Designing a nanobody against a Rhizoctonia solani chromo domain

A tryptophan stands on one of this target's strands, offering a binder its broad aromatic face. Beside the strands runs a long helix that mixes hydrophobic side chains with lysine and arginine. The target is a chromo domain-containing protein from Rhizoctonia solani, and the binder is a nanobody of 125 residues. Every structure and change in binding described here comes from computation, and none has been measured.

Target sequence: MGEEEYKVEQIIDAKQQQGKWFYLIKWKGYGPEDNSWEPEELLEHSQEEIKRFNQTRLKKACDSAKSL

Starting nanobody: QVQLQESGGGLVQAGGSLRLSCAASGRIFSNIAFGWFRKAPGKEREFVAAIFWRFGITYYADSVKGRFAFSRDNAKNTVYLQMNSLKPEDTAVYYCVAIEFISGSVSDLDPELYWGQGTQVTVSS

Structure prediction before any mutation:
């Protein structure tokens, strides 16, 4: 069998550089010392994880907006 | 800088419907989400609903789920909030907000917020 594709366990941060999004990835089966920044286009099989991360930051933003 | 124009408020009987509009102009980045908040007299401002287009995310307060729905017109940079089955407790000034997530790590920074002027919704019994 060929080498297994690495699976995203969790997306823990995001940043935008030069119009492109990058996500900080916690890899399934690896410790946090192996976390890596990956460009969005290499994560097409992890769209549910990207959606979950962005749901969380949208909720955080909305919670902050209440305190005006 | 993002500028918002709200419309669609008014007076309606309980059980009725209204559609709020929020038209965005100025610098529109792909990192922009939109939300609706409402403020009734004697109450704190309350979250109603938000949408993050880029990711296909909608998020509703429990008190409006199933009754309110977001939509948008991509060609006009306009979001809509369809409000159905309105109740007197929905009476409030409704504010549109644009939520811009800035460059750099998002774990340590609050987003930029741009508020509309508000539109009154009054639901009579």
């Amino acid at each position: 069998m060929g080498e297994e594709e690495y699976k995203v366990e969790q997306i823990i941060d995001a940043k935008q550089q030069q119009g492109k999004w990058f996500y900080l990835i916690k890899w399934k089966g690896y410790g946090p010392e192996d976390n890596s920044w990956e460009p969005e286009e290499l994560l097409e099989h992890s769209q549910e994880e990207i959606k979950r991360f962005n749901q969380t930051r949208l909720k955080k933003a909305c919670d902050s907006a209440k305190s005006l | 800088q993002v500028q918002l124009q709200e419309s669609g408020g008014g007076l309606v009987q309980a059980g009725g419907s209204l559609r709020l509009s929020c038209a965005a102009s100025g610098r529109i980045f792909s990192n922009i989400a939109f939300g609706w908040f409402r403020k009734a007299p004697g109450k704190e401002r309350e979250f109603v609903a938000a949408i993050f287009w880029r990711f296909g995310i909608t998020y509703y307060a429990d008190s409006v789920k199933g009754r309110f729905a977001f939509s948008r017109d991509n060609a006009k940079n306009t979001v809509y909030l369809q409000m159905n089955s309105l109740k007197p407790e929905d009476t409030a000034v409704y504010y549109c907000v644009a939520i811009e997530f800035i460059s750099g790590s998002v774990s340590d920074l609050d987003p930029e917020l741009y508020w509309g002027q508000g539109t009154q919704v009054t639901v009579s019994s």

Numbering runs sequentially along each chain, with no antibody scheme. At the start, the nanobody's CDR1 meets the target's Trp21, CDR2 lies across the helix, CDR3 reaches both the helix and the strand at Asp13, and framework residues cover the helix's end. Each round alters the parent, the best nanobody so far.

1. Phe52 in CDR2 rests against the target's Asn54. What does Phe52Asp do? It is predicted to weaken binding, and the starting design remains the parent. The variant cannot be placed reliably, but burying a carboxylate against the helix would plausibly cost more than burying a ring.

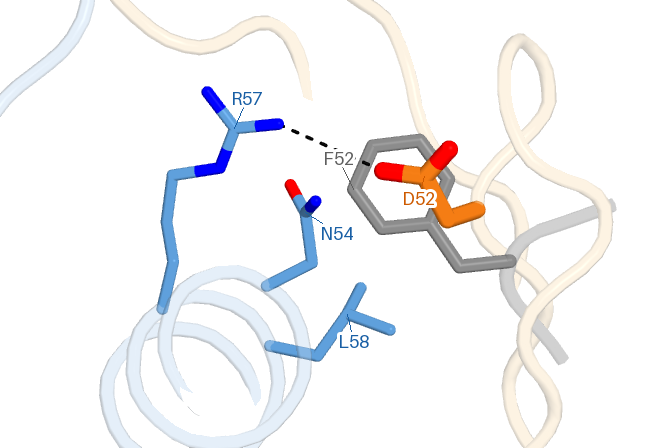
Phe52Asp near the target's Asn54, Arg57 and Leu58, with the old side chain gray, the new one orange and target residues blue. Each close-up shows one of several predicted models, with close polar atoms joined by dashes; the discussion ignores those that don't recur across predictions.

2. Ala50 contacts the target's Leu58, Phe101 covers Arg57 and Ala61, and Ser105 and Ser107 hydrogen-bond to Asp13. How does the nanobody fare with Ala50Trp, Phe101Trp, Ser105Met and Ser107Tyr? The set is predicted to destabilize the complex greatly and is dropped. No trustworthy arrangement emerges. Every replacement is larger, so crowding is a reasonable guess, though no single substitution can be blamed.

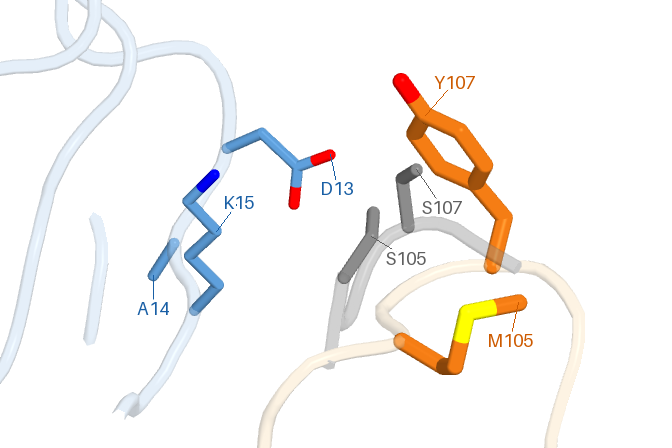
Ser107Tyr and Ser105Met near the target's Asp13, Ala14 and Lys15, with the variant laid onto the parent's pose.

3. Ser107 in CDR3 hydrogen-bonds to the target's Asp13 through both backbone and side chain. What follows from Ser107Arg alone? Predicted binding is about the same, so the parent stays. Despite its complementary charge, the arginine finds no lasting partner, while the binder's Leu109 gains contact with the target's Lys60. The serine's bonds appear replaceable here.

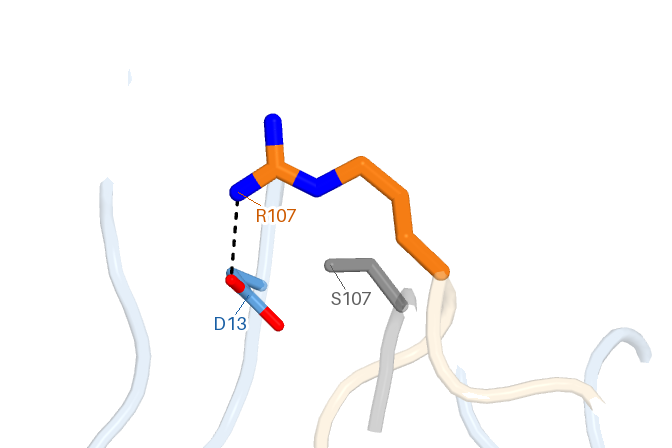
Ser107Arg beside the target's Asp13.

4. Asn31 meets the target's Gln16 and Trp21, while Phe55, Ile57 and Tyr59 line the helix from Ile50 to Lys59. What comes of Asn31Met, Phe55Val, Ile57Ala and Tyr59Gln? Together they are predicted to weaken binding severely and are discarded. The binding geometry is uncertain, but the CDR2 substitutions all remove nonpolar surface, which may leave the helix poorly covered.

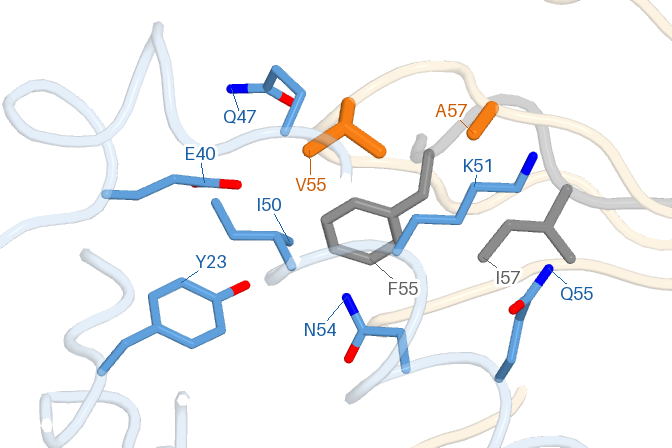
Phe55Val and Ile57Ala with the target's Ile50, Lys51, Asn54 and Gln55.

5. Pro111 in CDR3 sits against the target's Ala61. What is the effect of Pro111Val? It is predicted to stabilize the complex, and this variant becomes the parent. The valine itself only grazes Ala61. Elsewhere, the binder's Gly104 forms a backbone hydrogen bond with Ala14, Val106 meets Thr56 but loses its bond to Asp13, and Leu109 reaches Lys60. Removing proline's constraint may let the loop settle differently.

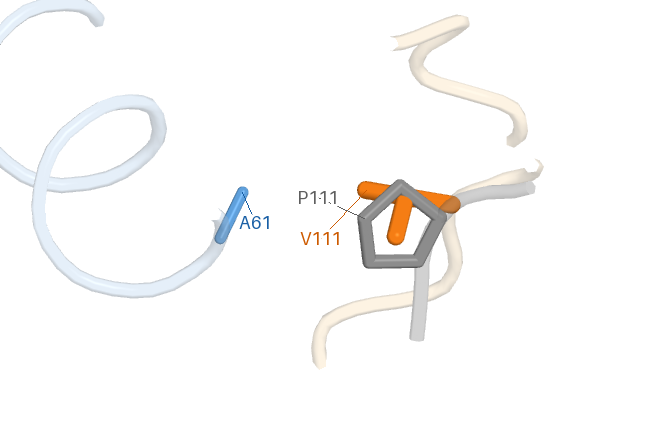
Pro111Val beside the target's Ala61.

6. Phe55 in CDR2 lies against the target's Ile50 and Asn54. How does Phe55Thr compare? The model predicts much weaker binding, and phenylalanine is retained. With no dependable structure to inspect, we can only infer that a short, polar side chain fails to cover Ile50 as the ring does.

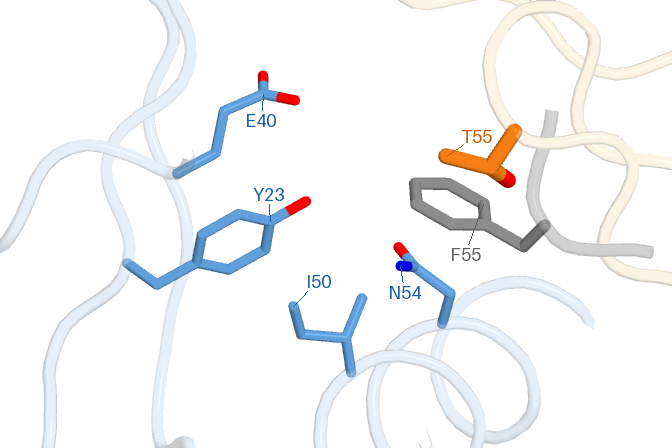
Phe55Thr among the target's Tyr23, Glu40, Ile50 and Asn54.

7. In this parent, Asn31 of CDR1 leans on the target's Trp21. What does Asn31Asp change? The predicted stability of the complex hardly moves, and the substitution is set aside. Aspartate keeps the tryptophan contact and forms a salt bridge with Arg57, but the binder's Gly104 loses its bond to Ala14 and Leu109 leaves Arg57. Gains and losses may cancel.

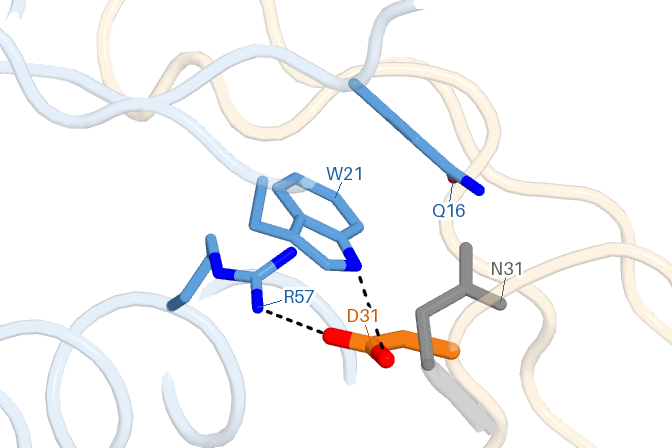
Asn31Asp with the target's Gln16, Trp21 and Arg57.

8. Phe101 spans the target's Arg57, Leu58 and Ala61, while Ala33, Ser103 and Ser107 just brush Leu58, Ala14 and Lys60, respectively. Where do Ala33Thr, Phe101Ile, Ser103Lys and Ser107Lys lead? A large destabilization is predicted, so the parent stands. The variant's position is unresolved. Losing the ring could matter, as could adding lysines near an already basic helix.

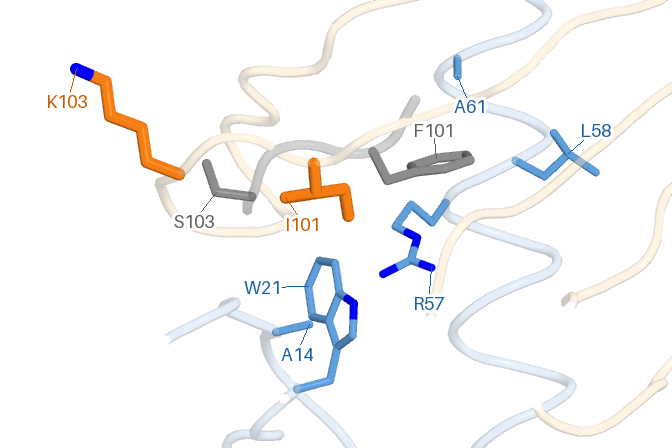
Phe101Ile and Ser103Lys near the target's Ala14, Arg57, Leu58 and Ala61.

9. The binder's Arg54 pairs with the target's Glu40, Ile57 contacts Lys51, Asn54 and Gln55, Ser107 skims Lys60, and Leu109 covers Arg57, Lys60 and Ala61. What about Arg54Glu, Ile57Pro, Ser107Thr and Leu109Ala? This combination is predicted to weaken binding sharply and goes no further. It yields no reliable complex. Repulsion from Glu40, a proline-distorted CDR2 and lost leucine packing are all possible causes.

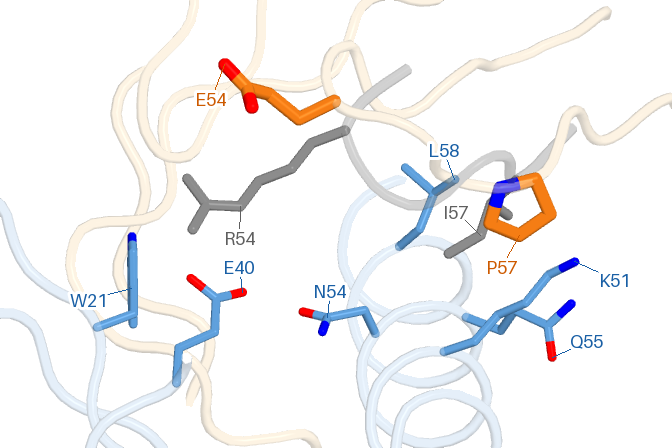
Ile57Pro and Arg54Glu near the target's Glu40, Lys51, Asn54 and Gln55, with the variant laid onto the parent's pose.

10. Gly56 lies just within reach of the target's Lys51, and Phe101, Leu109 and Leu113 follow the helix from Arg57 to Ala65. What results from Gly56Trp, Phe101Val, Leu109Gln and Leu113Ala? They are predicted to destabilize the complex and are not kept. Trp56 and Val101 hold no consistent contact, and Gln109 and Ala113 touch only lightly. The binder's Ile99 reaches Cys62 and Ala65, apparently too little to make up for the thinner hydrophobic cover.

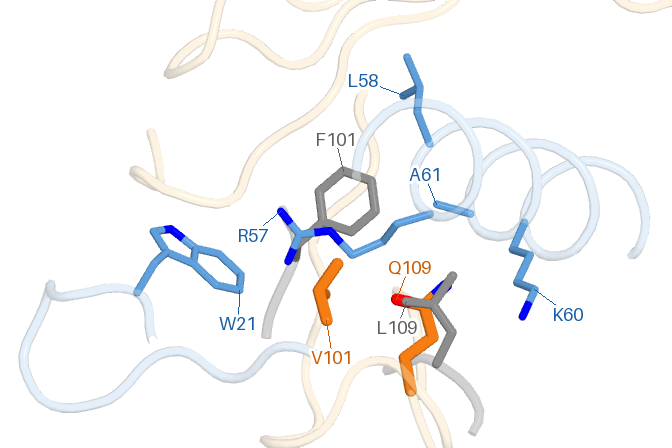
Leu109Gln and Phe101Val with the target's Arg57, Leu58, Lys60 and Ala61.

11. Phe55, in contact with the target's Ile50 and Asn54, also lies near its Glu40. How does Phe55Lys fare? Binding is predicted to weaken, leaving the parent unchanged. Lysine forms a salt bridge with Glu40, but the binder's Arg54 loses its own. One ion pair seems merely to replace another, at the price of the ring's packing.

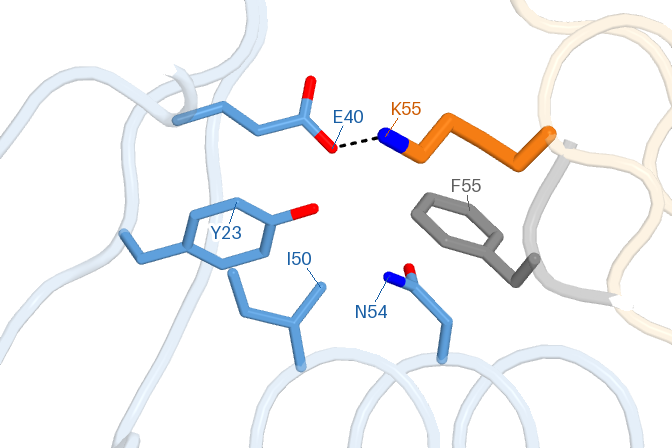
Phe55Lys among the target's Tyr23, Glu40, Ile50 and Asn54.

12. Ser105 in CDR3 touches the target's Asp13 and bonds to it through the backbone. What happens with Ser105Leu? No appreciable change in binding is predicted, and serine stays. Leucine lies against Asp13 and Trp37, and the binder's Val106 regains its bond to Asp13, but backbone bonds to Ala14 and Lys60 disappear. This looks like an even exchange.

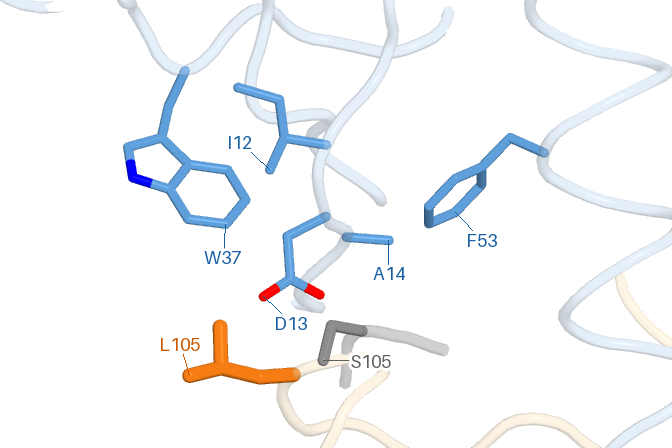
Ser105Leu near the target's Asp13, Ala14 and Trp37.

13. Asn31 contacts the target's Trp21, Phe52 its Asn54, and Ile57 its Lys51, Asn54 and Gln55. Val106 meets Phe53 and Thr56 and bonds to Lys60. What do Asn31Asp, Phe52His, Ile57Val and Val106Leu do together? They are predicted to strengthen binding greatly, and all pass into the new parent. Leu106 nestles among Phe53, Thr56, Arg57 and Lys60, with backbone hydrogen bonds to Asp13 and Lys60. Asp31 pairs with Arg57, His52 makes only glancing contact, and Val57 keeps Lys51 and Gln55. The binder's Phe55 also reaches Trp21. A fuller fit by leucine is an attractive explanation, but only Asn31Asp has been tested alone, with little effect, so the credit belongs to the set.

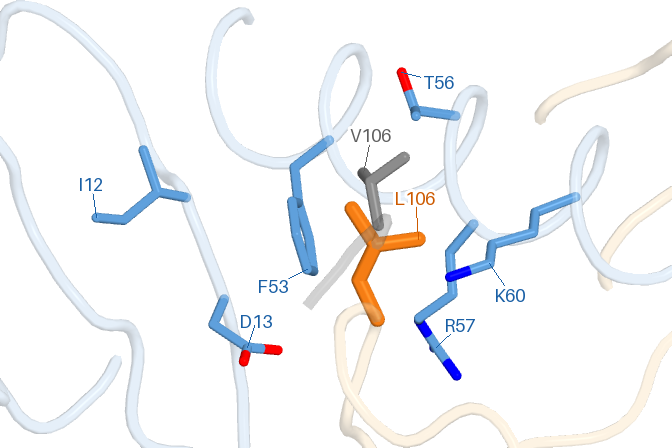
Val106Leu with the target's Asp13, Phe53, Thr56, Arg57 and Lys60.

14. Phe55 now touches the target's Trp21 as well as Ile50 and Asn54. What does Phe55Thr do in this setting? It is predicted to destabilize the complex and is rejected. Threonine retains only a faint contact with Asn54. The binder's His52 and Arg54 gain hydrogen bonds to Arg57 and Tyr23, yet these apparently cannot replace the ring's hydrophobic cover.

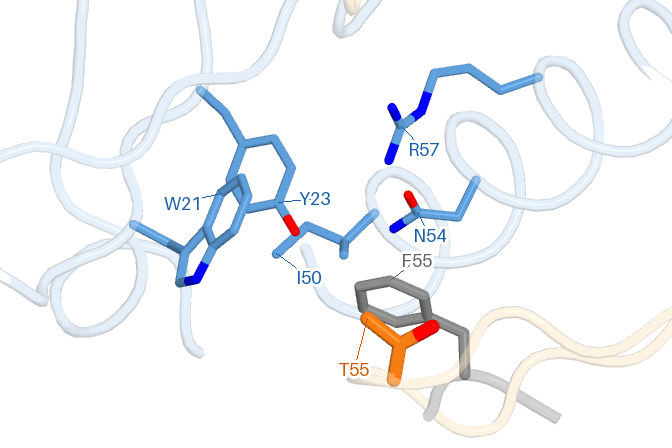
Phe55Thr among the target's Trp21, Tyr23, Ile50 and Asn54.

15. Phe29 in CDR1 has no regular contact with the target. Does Phe29Ser matter? Predicted binding is essentially unchanged, and the parent is kept. Serine also stays clear of the target. The binder's Arg54 and Phe55 lose touch with Trp21, which suggests that those particular contacts contribute little.

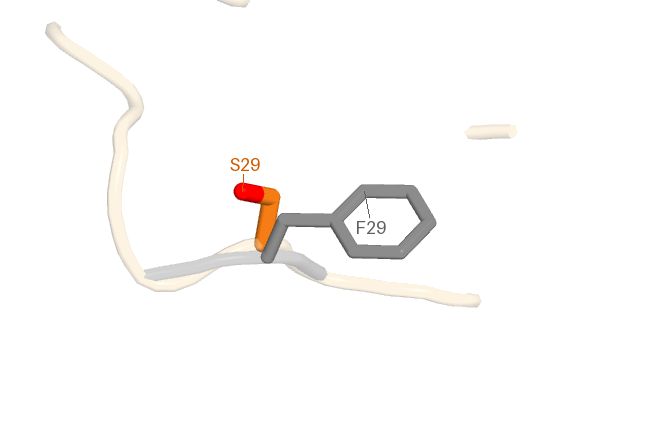
Phe29Ser, with no target residue close enough to be drawn.

16. Phe55 covers the target's Trp21, Ile50 and Asn54, and Tyr59 contacts Leu58, Lys59 and Cys62 while bonding to Asp63. Ser103 grazes Arg57, and Ser105 bonds to Asp13 and Ala14. What is the outcome of Phe55Thr, Tyr59Asp, Ser103Phe and Ser105Arg? Weaker binding is predicted, so none is adopted. Arg105 forms a salt bridge with Asp13, but Thr55 and Asp59 scarcely reach the helix, and Phe103 finds no stable partner. Phe55Thr is unfavorable alone and might account for the loss.

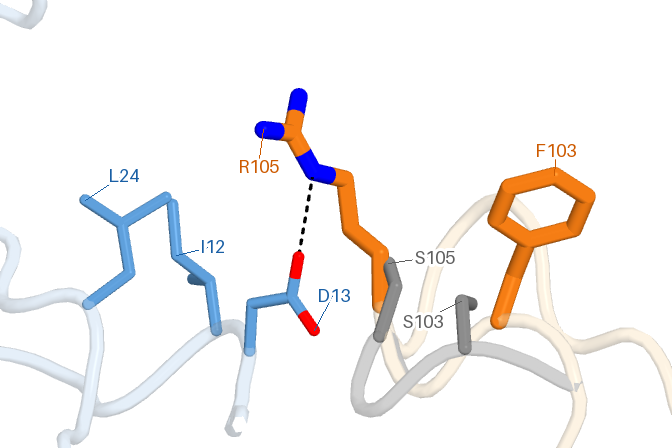
Ser105Arg and Ser103Phe near the target's Ile12, Asp13 and Leu24, with the parent laid onto the new pose.

17. The binder's Arg54 meets the target's Trp21 and Glu40, Phe101 covers Arg57 and Ala61, Gly104 lightly touches the strands and helix, and Ser107 bonds to Asp13. How do Arg54Lys, Phe101Tyr, Gly104Leu and Ser107Gly compare? They are predicted to destabilize the complex, and the parent carries on. Lys54 and Tyr101 preserve the old contacts, whereas Leu104 only skims Asp13 and Ala14, and Gly107 loses its hold. Moving the glycine may upset the loop's shape, though the causes cannot be separated.

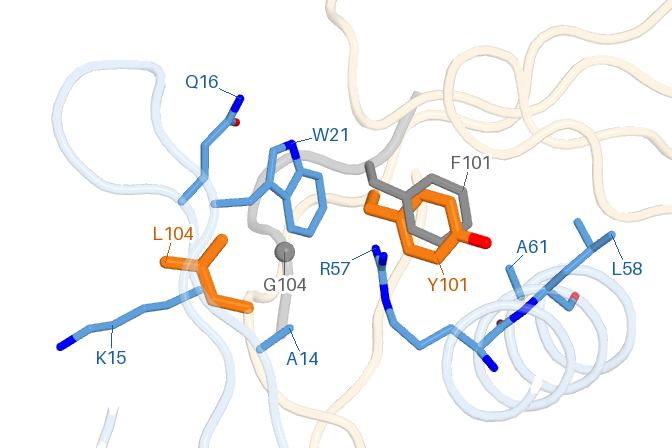
Phe101Tyr and Gly104Leu with the target's Ala14, Trp21, Arg57 and Ala61.

18. Ala33 brushes the target's Leu58, Arg54 meets Trp21 and Glu40, Leu106 sits between Phe53 and Lys60, and Ser107 bonds to Asp13. What follows from Ala33Tyr, Arg54Lys, Leu106Met and Ser107Leu? The model predicts a steep loss of stability, and the variant is abandoned. Its placement is too uncertain to read contacts from. Tyrosine may be too bulky beside the helix, or CDR3 may lose its fit.

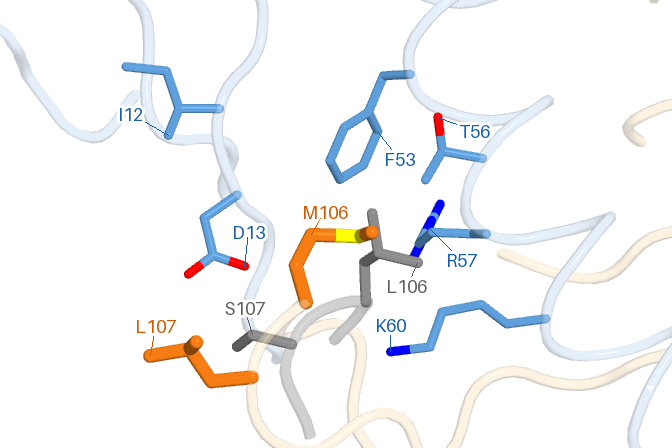
Leu106Met and Ser107Leu near the target's Asp13, Phe53, Thr56 and Lys60.

19. Ser103 skims the target's Arg57, Leu106 lies along Phe53, Thr56, Arg57 and Lys60, Ser107 bonds to Asp13, and Leu113 covers Ala65 and Leu68. What comes of Ser103Gly, Leu106Asn, Ser107Asn and Leu113Ala? They are predicted to weaken binding greatly and are not carried forward. Asn106 keeps only Phe53 and the backbone bond to Lys60, Ala113 keeps only Leu68, and Gly103 and Asn107 contribute little contact. The binder's Ser105, Asn106 and Asn107 all lose bonds to Asp13. Reduced packing and a loosened hold on the strand probably both contribute.

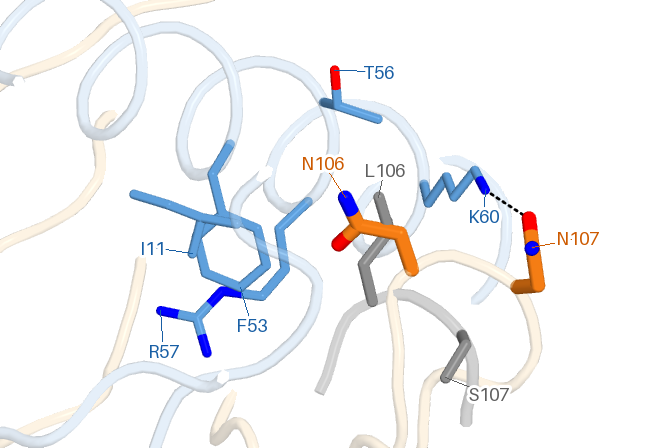
Leu106Asn and Ser107Asn near the target's Phe53, Thr56, Arg57 and Lys60, with the parent laid onto the new pose.

The best design overall comes from round 13 and carries Asn31Asp, Phe52His, Ile57Val, Val106Leu and Pro111Val. It is predicted to bind much more strongly than the starting nanobody, with moderate confidence in the modelled interface.

Final nanobody: QVQLQESGGGLVQAGGSLRLSCAASGRIFSDIAFGWFRKAPGKEREFVAAIHWRFGVTYYADSVKGRFAFSRDNAKNTVYLQMNSLKPEDTAVYYCVAIEFISGSLSDLDVELYWGQGTQVTVSS

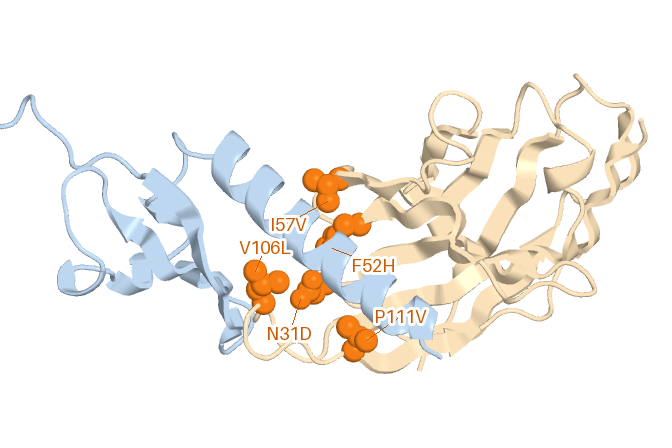
The whole final complex, with the target pale blue, the binder pale orange and side chains that differ from the start shown as orange spheres.

What, then, does this target want? The predictions favor broad hydrophobic cover along its helix. The clearest case is phenylalanine at binder position 55, over the target's Ile50 and Asn54. The favored design also places Leu106 beside the target's Phe53, Tyr59 over Leu58 and Cys62, Phe101 and Leu109 around Ala61, and Leu113 with the framework's Phe37 and Phe47 at the helix's end. These preferences are less certain, since they rest on grouped substitutions or on contacts alone. At position 111, valine is favored over proline, probably for the loop's shape.

Polar contacts complete the modelled fit: binder residues 105 to 107 hydrogen-bond to the target's Asp13 and Ala14, Asp31 faces Arg57, and Arg54 faces Glu40. A new salt bridge, however, does not ensure a predicted gain. The predictions argue against threonine or lysine at binder position 55, aspartate at 52, and shrinking or enlarging several helix-facing side chains at once.